User: The target is a DUF1902 domain-containing protein from Sphingomonadales.

Target sequence: MKPEPILSVQVAVEWDDEAGVWVATSDDVPGLTAEHADFRALQGIVLELIPVLLVENDMLPDLHGQQQLPVHIAASALAKGKALVAA

Starting nanobody, numbered sequentially: QVQLVESGGGSVQAGGSLRLSCAASGKTSSIRVVGWFRQAPGKEREGVAALIIALDRTYYADSVKGRFTVSLDNAKNTVYLQMNSLKPEDTALYYCAAALRYSFETLRRETYDYWGQGTQVTVSA

Backbone model:
């Protein structure tokens, strides 16, 4: 009998240009709205927050003896600028 | 929907200690980050200390590291700032602040949604 697949958590990260921070959210983790100016630090912090929030919300899935929950983090940014052109 | 009230300010000689309290009321279960800020006359309000509650993780400005400690008493919904080895340059109006989202820009004013009215700390030479 194959073990059931472990649910993966999908995290979306977007750059907020006005605030100067990356913002992480997830439809899989209610209450996860986290921000940091440093993207790699945000990744680590999100991984720390997810199990805490899932436990607080009574949403931690059955891991079937495993001690890790897969997390997929996808990030995007929109940047707009103007190039100076000589007259 | 969150109210913050600071207390415990006062006058103390350099080298002394003081403990500030911040009583939180209202929707306190929604608070994710708590912070302490201060503003001296003629200066901008600056972040001093912060606590990310779910992670029990503290942050301090370089000027106060090793002297100040932020903590939380969940049962009393009260945040503390223990200030030791006080210096005249610590003289300021101290504010408690709370954020309802997780932000790791913990010493930025813009991070915080709710603010107390402040409590004065005066450190004499």
């Amino acid at each position: 009998m194959k073990p059931e697949p472990i649910l993966s958590v999908q995290v979306a990260v977007e750059w907020d240009d006005e605030a100067g921070v990356w913002v992480a959210t997830s439809d899989d983790v209610p209450g996860l709205t986290a921000e940091h100016a440093d993207f790699r630090a945000l990744q680590g912090i999100v991984l720390e927050l997810i199990p805490v929030l899932l436990v607080e919300n009574d949403m931690l899935p059955d891991l079937h003896g495993q001690q890790q929950l897969p997390v997929h983090i996808a990030a995007s940014a929109l940047a707009k600028g103007k190039a100076l052109v000589a007259a | 929907q969150v109210q913050l009230v600071e207390s415990g300010g006062g006058s103390v000689q350099a080298g002394g200690s003081l403990r500030l309290s911040c009583a939180a009321s209202g929707k306190t279960s929604s608070i994710r980050v708590v912070g302490w800020f201060r503003q001296a006359p003629g200066k901008e309000r600056e972040g001093v200390a912060a606590l990310i509650i779910a992670l029990d993780r503290t942050y301090y400005a370089d000027s106060v590291k090793g002297r100040f400690t932020v903590s939380l008493d969940n049962a009393k919904n009260t945040v503390y700032l223990q200030m030791n080895s006080l210096k005249p340059e610590d003289t300021a109006l101290y504010y408690c602040a709370a954020a309802l989202r997780y932000s790791f820009e913990t010493l930025r004013r813009e991070t915080y949604d709710y603010w107390g009215q402040g409590t004065q700390v005066t450190v004499s030479a």

Model: All structures and binding effects here come from prediction, not laboratory measurement.

User: The first trial makes four nanobody substitutions: Leu55Ile, Tyr102Ser, Glu105Tyr and Thr106Ser. Leu55 rests against target Glu48 and Leu49, Tyr102 pairs its backbone with target Thr33 and Glu35, Glu105 hydrogen-bonds to target His36 and Ala37, and Thr106 has no lasting contact. Is predicted affinity enhanced over the starting design, our reference?

Model: No, greatly diminished. The nanobody cannot be placed reliably, so its new contacts are unknown.

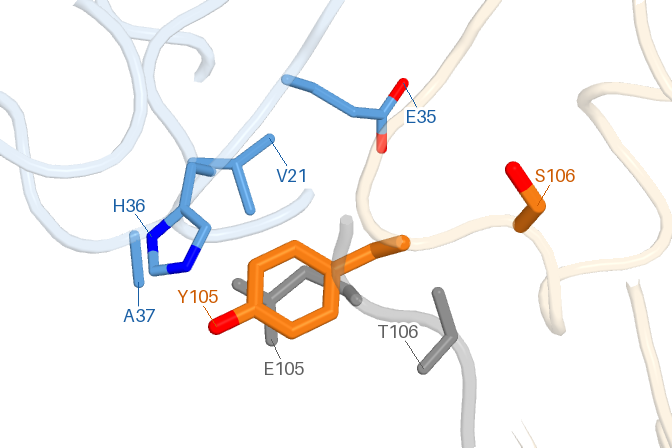
Glu105Tyr and Thr106Ser near target Glu35, His36 and Ala37, with old side chains gray, new ones orange and target residues blue. Dashes in these pictures mark polar contacts in a single prediction; the description keeps to bonds found in a majority of the models.

User: Next come Arg101Pro, Tyr102Ile, Phe104Leu and Arg108Thr. Arg101 salt-bridges target Glu35, the two rings cover target Leu49 and nearby residues, and Arg108 hydrogen-bonds to target Ala19's backbone. Is it correct that this variant is predicted to outperform the reference?

Model: Incorrect; it underperforms badly, with no dependable pose. Proline removes a charge and may distort CDR3 where it pairs with the target's strand.

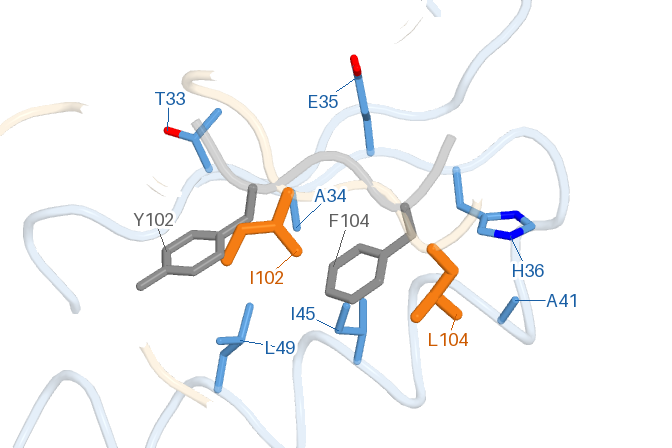
Tyr102Ile and Phe104Leu near target Ala34, Ile45 and Leu49.

User: Should Leu55Ile with Ala99Gly be avoided? Leu55 touches target Glu48 and Leu49, while Ala99 has no regular partner.

Model: Yes, predicted binding drops. Ile55 keeps target Glu48 but loses Leu49, perhaps because its earlier branching fits the helix less well. Gly99 stays out of contact but could loosen CDR3.

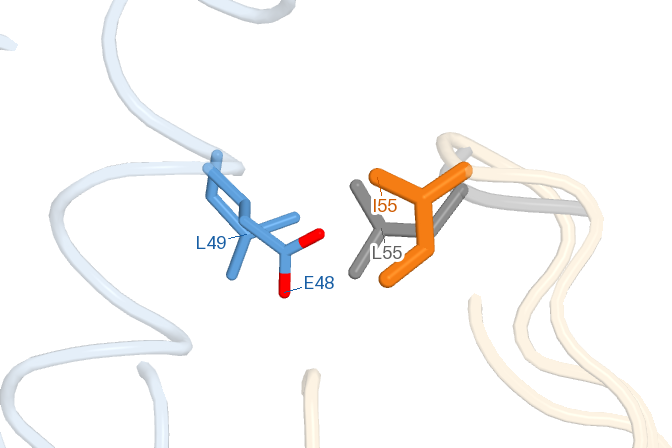
Leu55Ile beside target Glu48 and Leu49.

User: Consider Arg57Gln, Tyr102Arg, Ser103Thr and Phe104Met. Arg57 salt-bridges target Glu48, Ser103 hydrogen-bonds to target Glu35, and the flanking rings meet target Leu49. Does predicted affinity rise?

Model: No, it falls sharply, and placement is uncertain. Losing a salt bridge while bringing charge to a nonpolar patch may be responsible.

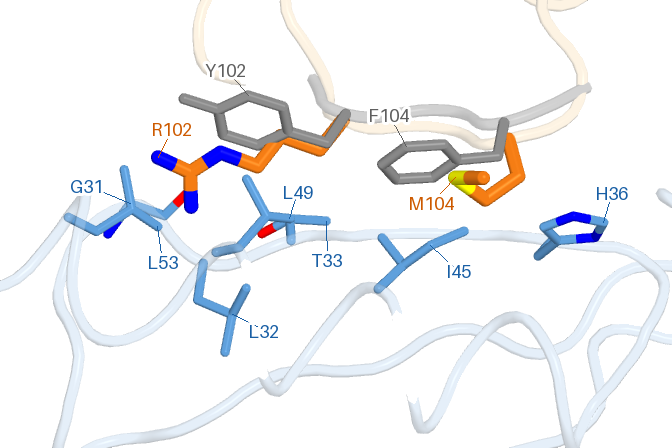
Tyr102Arg and Phe104Met, laid onto the reference pose, near target Ile45, Leu49 and Leu53.

User: Leu55Phe and Arg57Pro replace the CDR2 residues that meet target Glu48 and Leu49. Does this variant beat the reference in the predictions?

Model: No, it falls far short, with no trustworthy pose. Proline cannot form the salt bridge and may bend the backbone, while phenylalanine could crowd the helix.

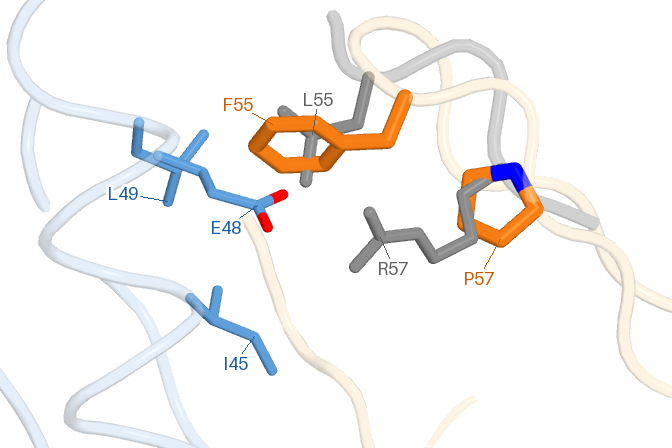
Leu55Phe and Arg57Pro near target Ile45, Glu48 and Leu49.

User: Should Tyr102Arg with Arg108Lys be avoided? Tyr102 lies against target Ala34, Leu49 and Leu53, and Arg108 reaches target Ala19.

Model: Yes, modelled binding drops steeply and the docking is unresolved. Lysine preserves the charge at 108, so I suspect arginine's mismatch with the hydrophobic patch.

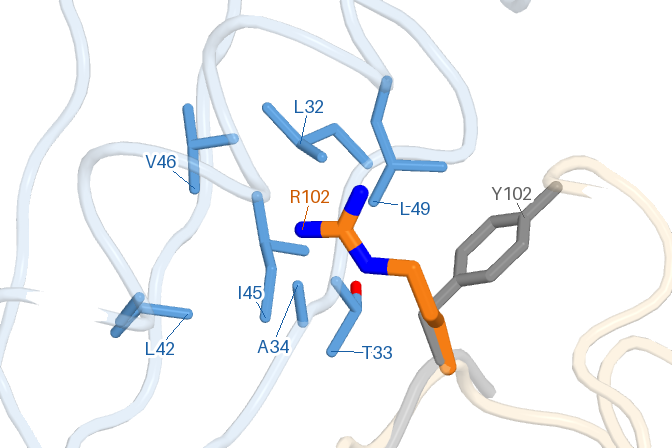
Tyr102Arg, laid onto the reference pose, near target Leu32, Ala34 and Leu49.

User: Tyr102Glu and Arg108Thr alter those same contacts. Is predicted affinity enhanced?

Model: No, it is much diminished, again without a reliable pose. Either charge probably suits the patch poorly, although position 108 changes in both trials too.

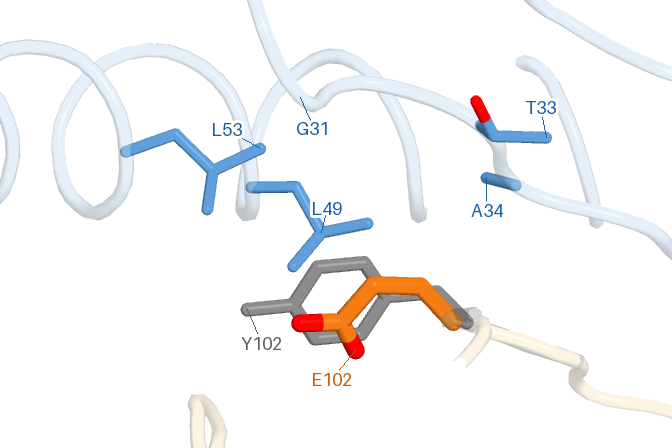
Tyr102Glu near target Ala34, Leu49 and Leu53.

User: Now take Ala54Val, Leu55Ser, Arg57Ile and Phe104Trp. Ala54 grazes target Leu49 and Val52, Leu55 and Arg57 engage target Glu48, and Phe104 touches target His36, Ile45 and Leu49. Is the variant expected to outperform the reference?

Model: No, it underperforms by a wide margin, and no clear arrangement emerges. Giving up CDR2's leucine and salt bridge together is a plausible cause.

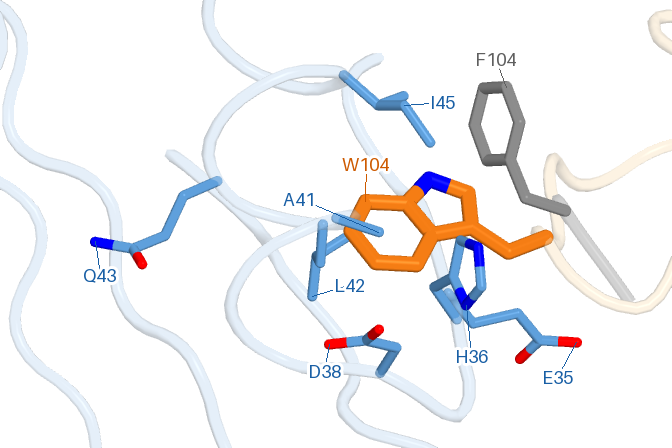
Phe104Trp, laid onto the reference pose, near target His36, Ala41 and Ile45.

User: Should Leu55Ala, Tyr102Phe, Ser103Gly and Glu105Ile be avoided? The first two originals touch target Leu49, while Ser103 and Glu105 hydrogen-bond to target Glu35 and His36, respectively.

Model: As a set, yes: predicted binding drops heavily and the pose is indeterminate. Less packing, fewer hydrogen-bonding groups and a floppier loop could all contribute.

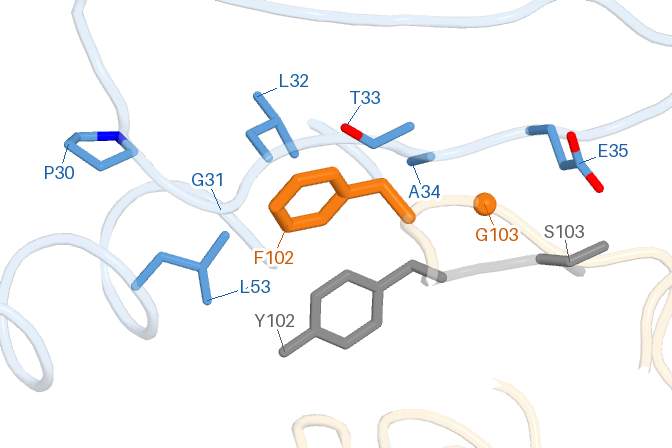
Tyr102Phe and Ser103Gly, laid onto the reference pose, near target Thr33, Glu35 and Leu53.

User: Ser103Glu and Arg108Tyr replace hydrogen-bond partners of target Glu35 and Ala19. Does computed affinity improve?

Model: No, it declines. Glu103 sits close to target Glu35, suggesting repulsion, and Tyr108 finds no stable partner. The nanobody shifts: its Arg32 gains target Gly31 and its Arg101 gains target Val23, but its Phe104 loses backbone pairing and some packing.

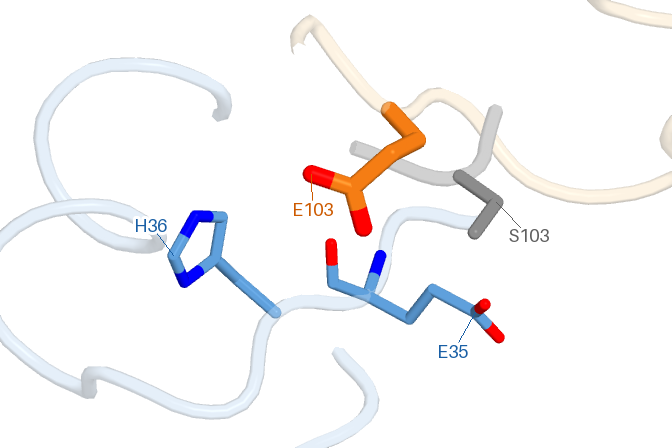
Ser103Glu beside target Glu35 and His36.

User: Next are Arg57Lys, Arg101Ile, Tyr102Thr and Phe104Tyr. The arginines salt-bridge target Glu48 and Glu35, and both rings touch target Leu49. Is it correct that predicted binding surpasses the reference?

Model: Incorrect; it is far weaker, with no credible placement. Isoleucine cannot pair with an acid, and threonine probably covers too little of the nonpolar patch.

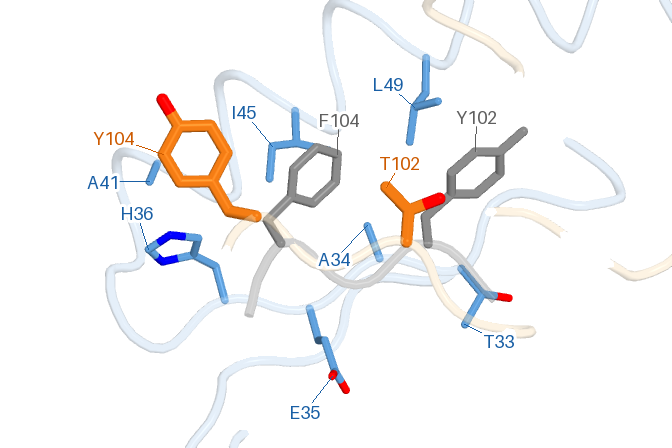
Tyr102Thr and Phe104Tyr near target Ala34, Ile45 and Leu49.

User: Should Ala54Leu, Tyr102Leu, Ser103Thr and Arg108Gly be avoided? In order, the originals brush target Val52, cover target Leu49, and hydrogen-bond to target Glu35 and Ala19.

Model: Together, yes; predicted binding drops greatly. Hydrophobicity alone may not suffice at 102, but with four substitutions and no settled pose, the cause stays open.

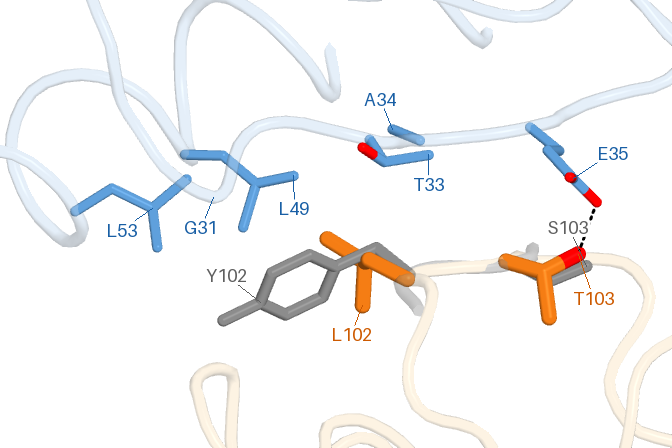
Tyr102Leu and Ser103Thr near target Ala34, Glu35 and Leu49.

User: Consider Phe104Asp, Glu105Asp, Arg109Pro and Thr111Ile. Phe104 pairs its backbone with target Glu35 and touches target His36, Ile45 and Leu49. Glu105 hydrogen-bonds to target His36 and Ala37, and the other two lack consistent contacts. Is predicted affinity enhanced?

Model: Yes, greatly, and this becomes the reference. Asp104 gives up the phenylalanine's contacts but hydrogen-bonds to target His36, which Asp105 only skims. Pro109 makes no lasting contact, and Ile111 grazes target Glu35. The nanobody's Arg101 adds packing on target Val23 and Ala34, and its Ser103 switches its hydrogen bond to target Glu35's backbone.

The loop may sit better along the strand, perhaps stiffened by proline, but no single substitution can be credited.

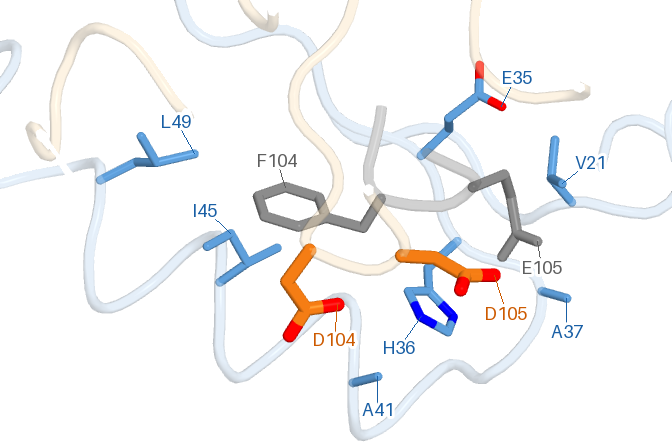
Phe104Asp and Glu105Asp near target His36, Ala37 and Ile45.

User: On that background come Arg57Ser and Tyr102Phe. Arg57 salt-bridges target Glu48, and Tyr102 covers target Ala34, Leu49 and Leu53. Is this variant predicted to outperform the new reference?

Model: No, it underperforms substantially. Phe102 keeps the same packing and backbone pairing, and the nanobody's Arg32 gains a hydrogen bond to target Gly31, but Ser57 loses contact. The missing salt bridge is the likelier cause, though a role for tyrosine's hydroxyl cannot be excluded.

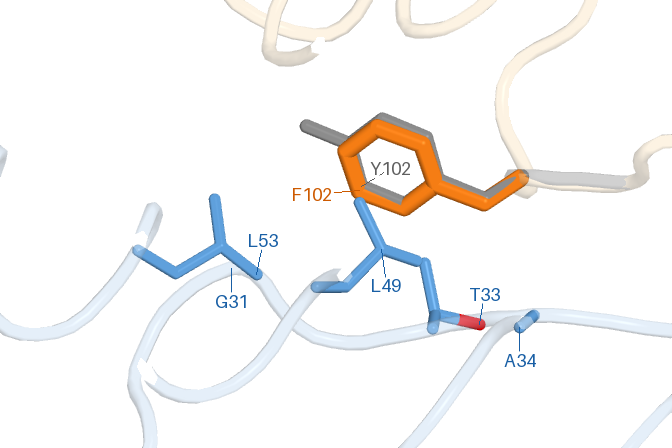
Tyr102Phe near target Ala34, Leu49 and Leu53.

User: Should Ala54Leu, Arg101Ile, Ser103Thr and Ile111Asn be avoided? Ala54 skims the target helix from Leu49 to Glu56. Arg101 salt-bridges target Glu35 and reaches target Val23, Ser103 bonds to that glutamate's backbone, and Ile111 grazes it.

Model: Yes, modelled binding drops sharply. Leu54 now packs against target Val52, Leu53 and Glu56, Thr103 retains the hydrogen bond, and Asn111 stays marginal. Ile101 still lies along the strand but loses target Val23 and the salt bridge, which probably outweighs the added packing.

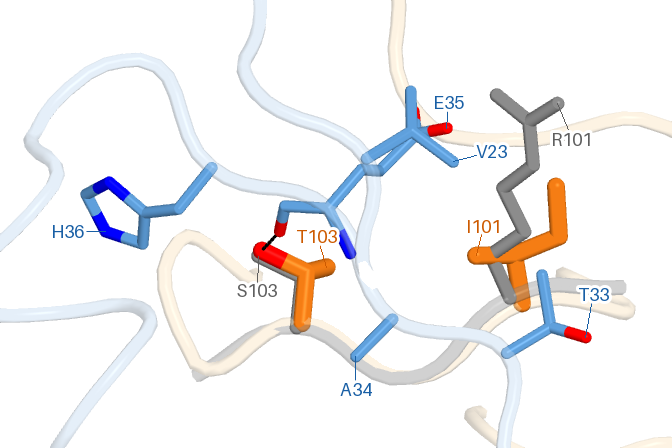
Arg101Ile and Ser103Thr near target Val23, Ala34 and Glu35.

User: Asp104 hydrogen-bonds to target His36, and Asp113 has no regular partner. Do Asp104Thr and Asp113Asn enhance predicted affinity?

Model: Yes, it is enhanced, and both are kept. Thr104 preserves the hydrogen bond and adds packing on target Ile45, as suits a side chain with both a hydroxyl and a methyl group. Asn113 remains out of contact. Shedding two negative charges near an acidic target may also help, so the credit cannot be divided.

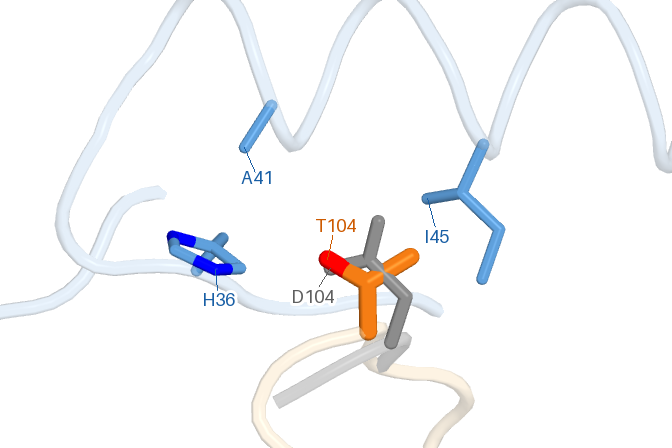
Asp104Thr beside target His36, Ala41 and Ile45.

User: Which design is best overall?

Model: That last variant, which has a confidently modelled interface and is predicted to bind far better than the start. It carries Phe104Thr, Glu105Asp, Arg109Pro, Thr111Ile and Asp113Asn.

Final sequence: QVQLVESGGGSVQAGGSLRLSCAASGKTSSIRVVGWFRQAPGKEREGVAALIIALDRTYYADSVKGRFTVSLDNAKNTVYLQMNSLKPEDTALYYCAAALRYSTDTLRPEIYNYWGQGTQVTVSA

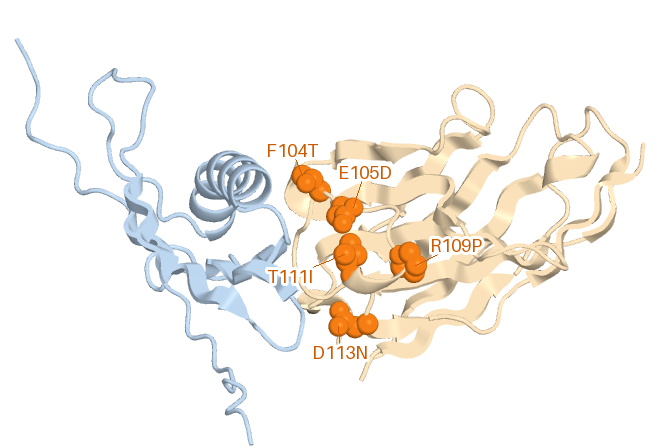
The final complex, with the target pale blue, the nanobody pale orange and side chains that differ from the start as orange spheres.

User: What does this target want from a binder?

Model: The predictions favor a CDR3 that runs along the target's Thr33 to His36 strand. Nanobody position 101 suits arginine, which salt-bridges target Glu35 and packs as far as target Val23. Position 102 suits tyrosine, pairing its backbone with the strand while covering target Ala34 and Leu49. Serine at 103 hydrogen-bonds to target Glu35's backbone. Position 104 needs no ring in the improved loop, where threonine serves both target His36 and Ile45.

In CDR2, the predictions favor Leu55 against target Glu48 and Leu49, with Arg57 supplying a second salt bridge, to target Glu48.

They argue against losing either arginine, putting an acid at 103, or replacing Tyr102 with a small or charged residue. Every trial combines substitutions, so these preferences remain inferences.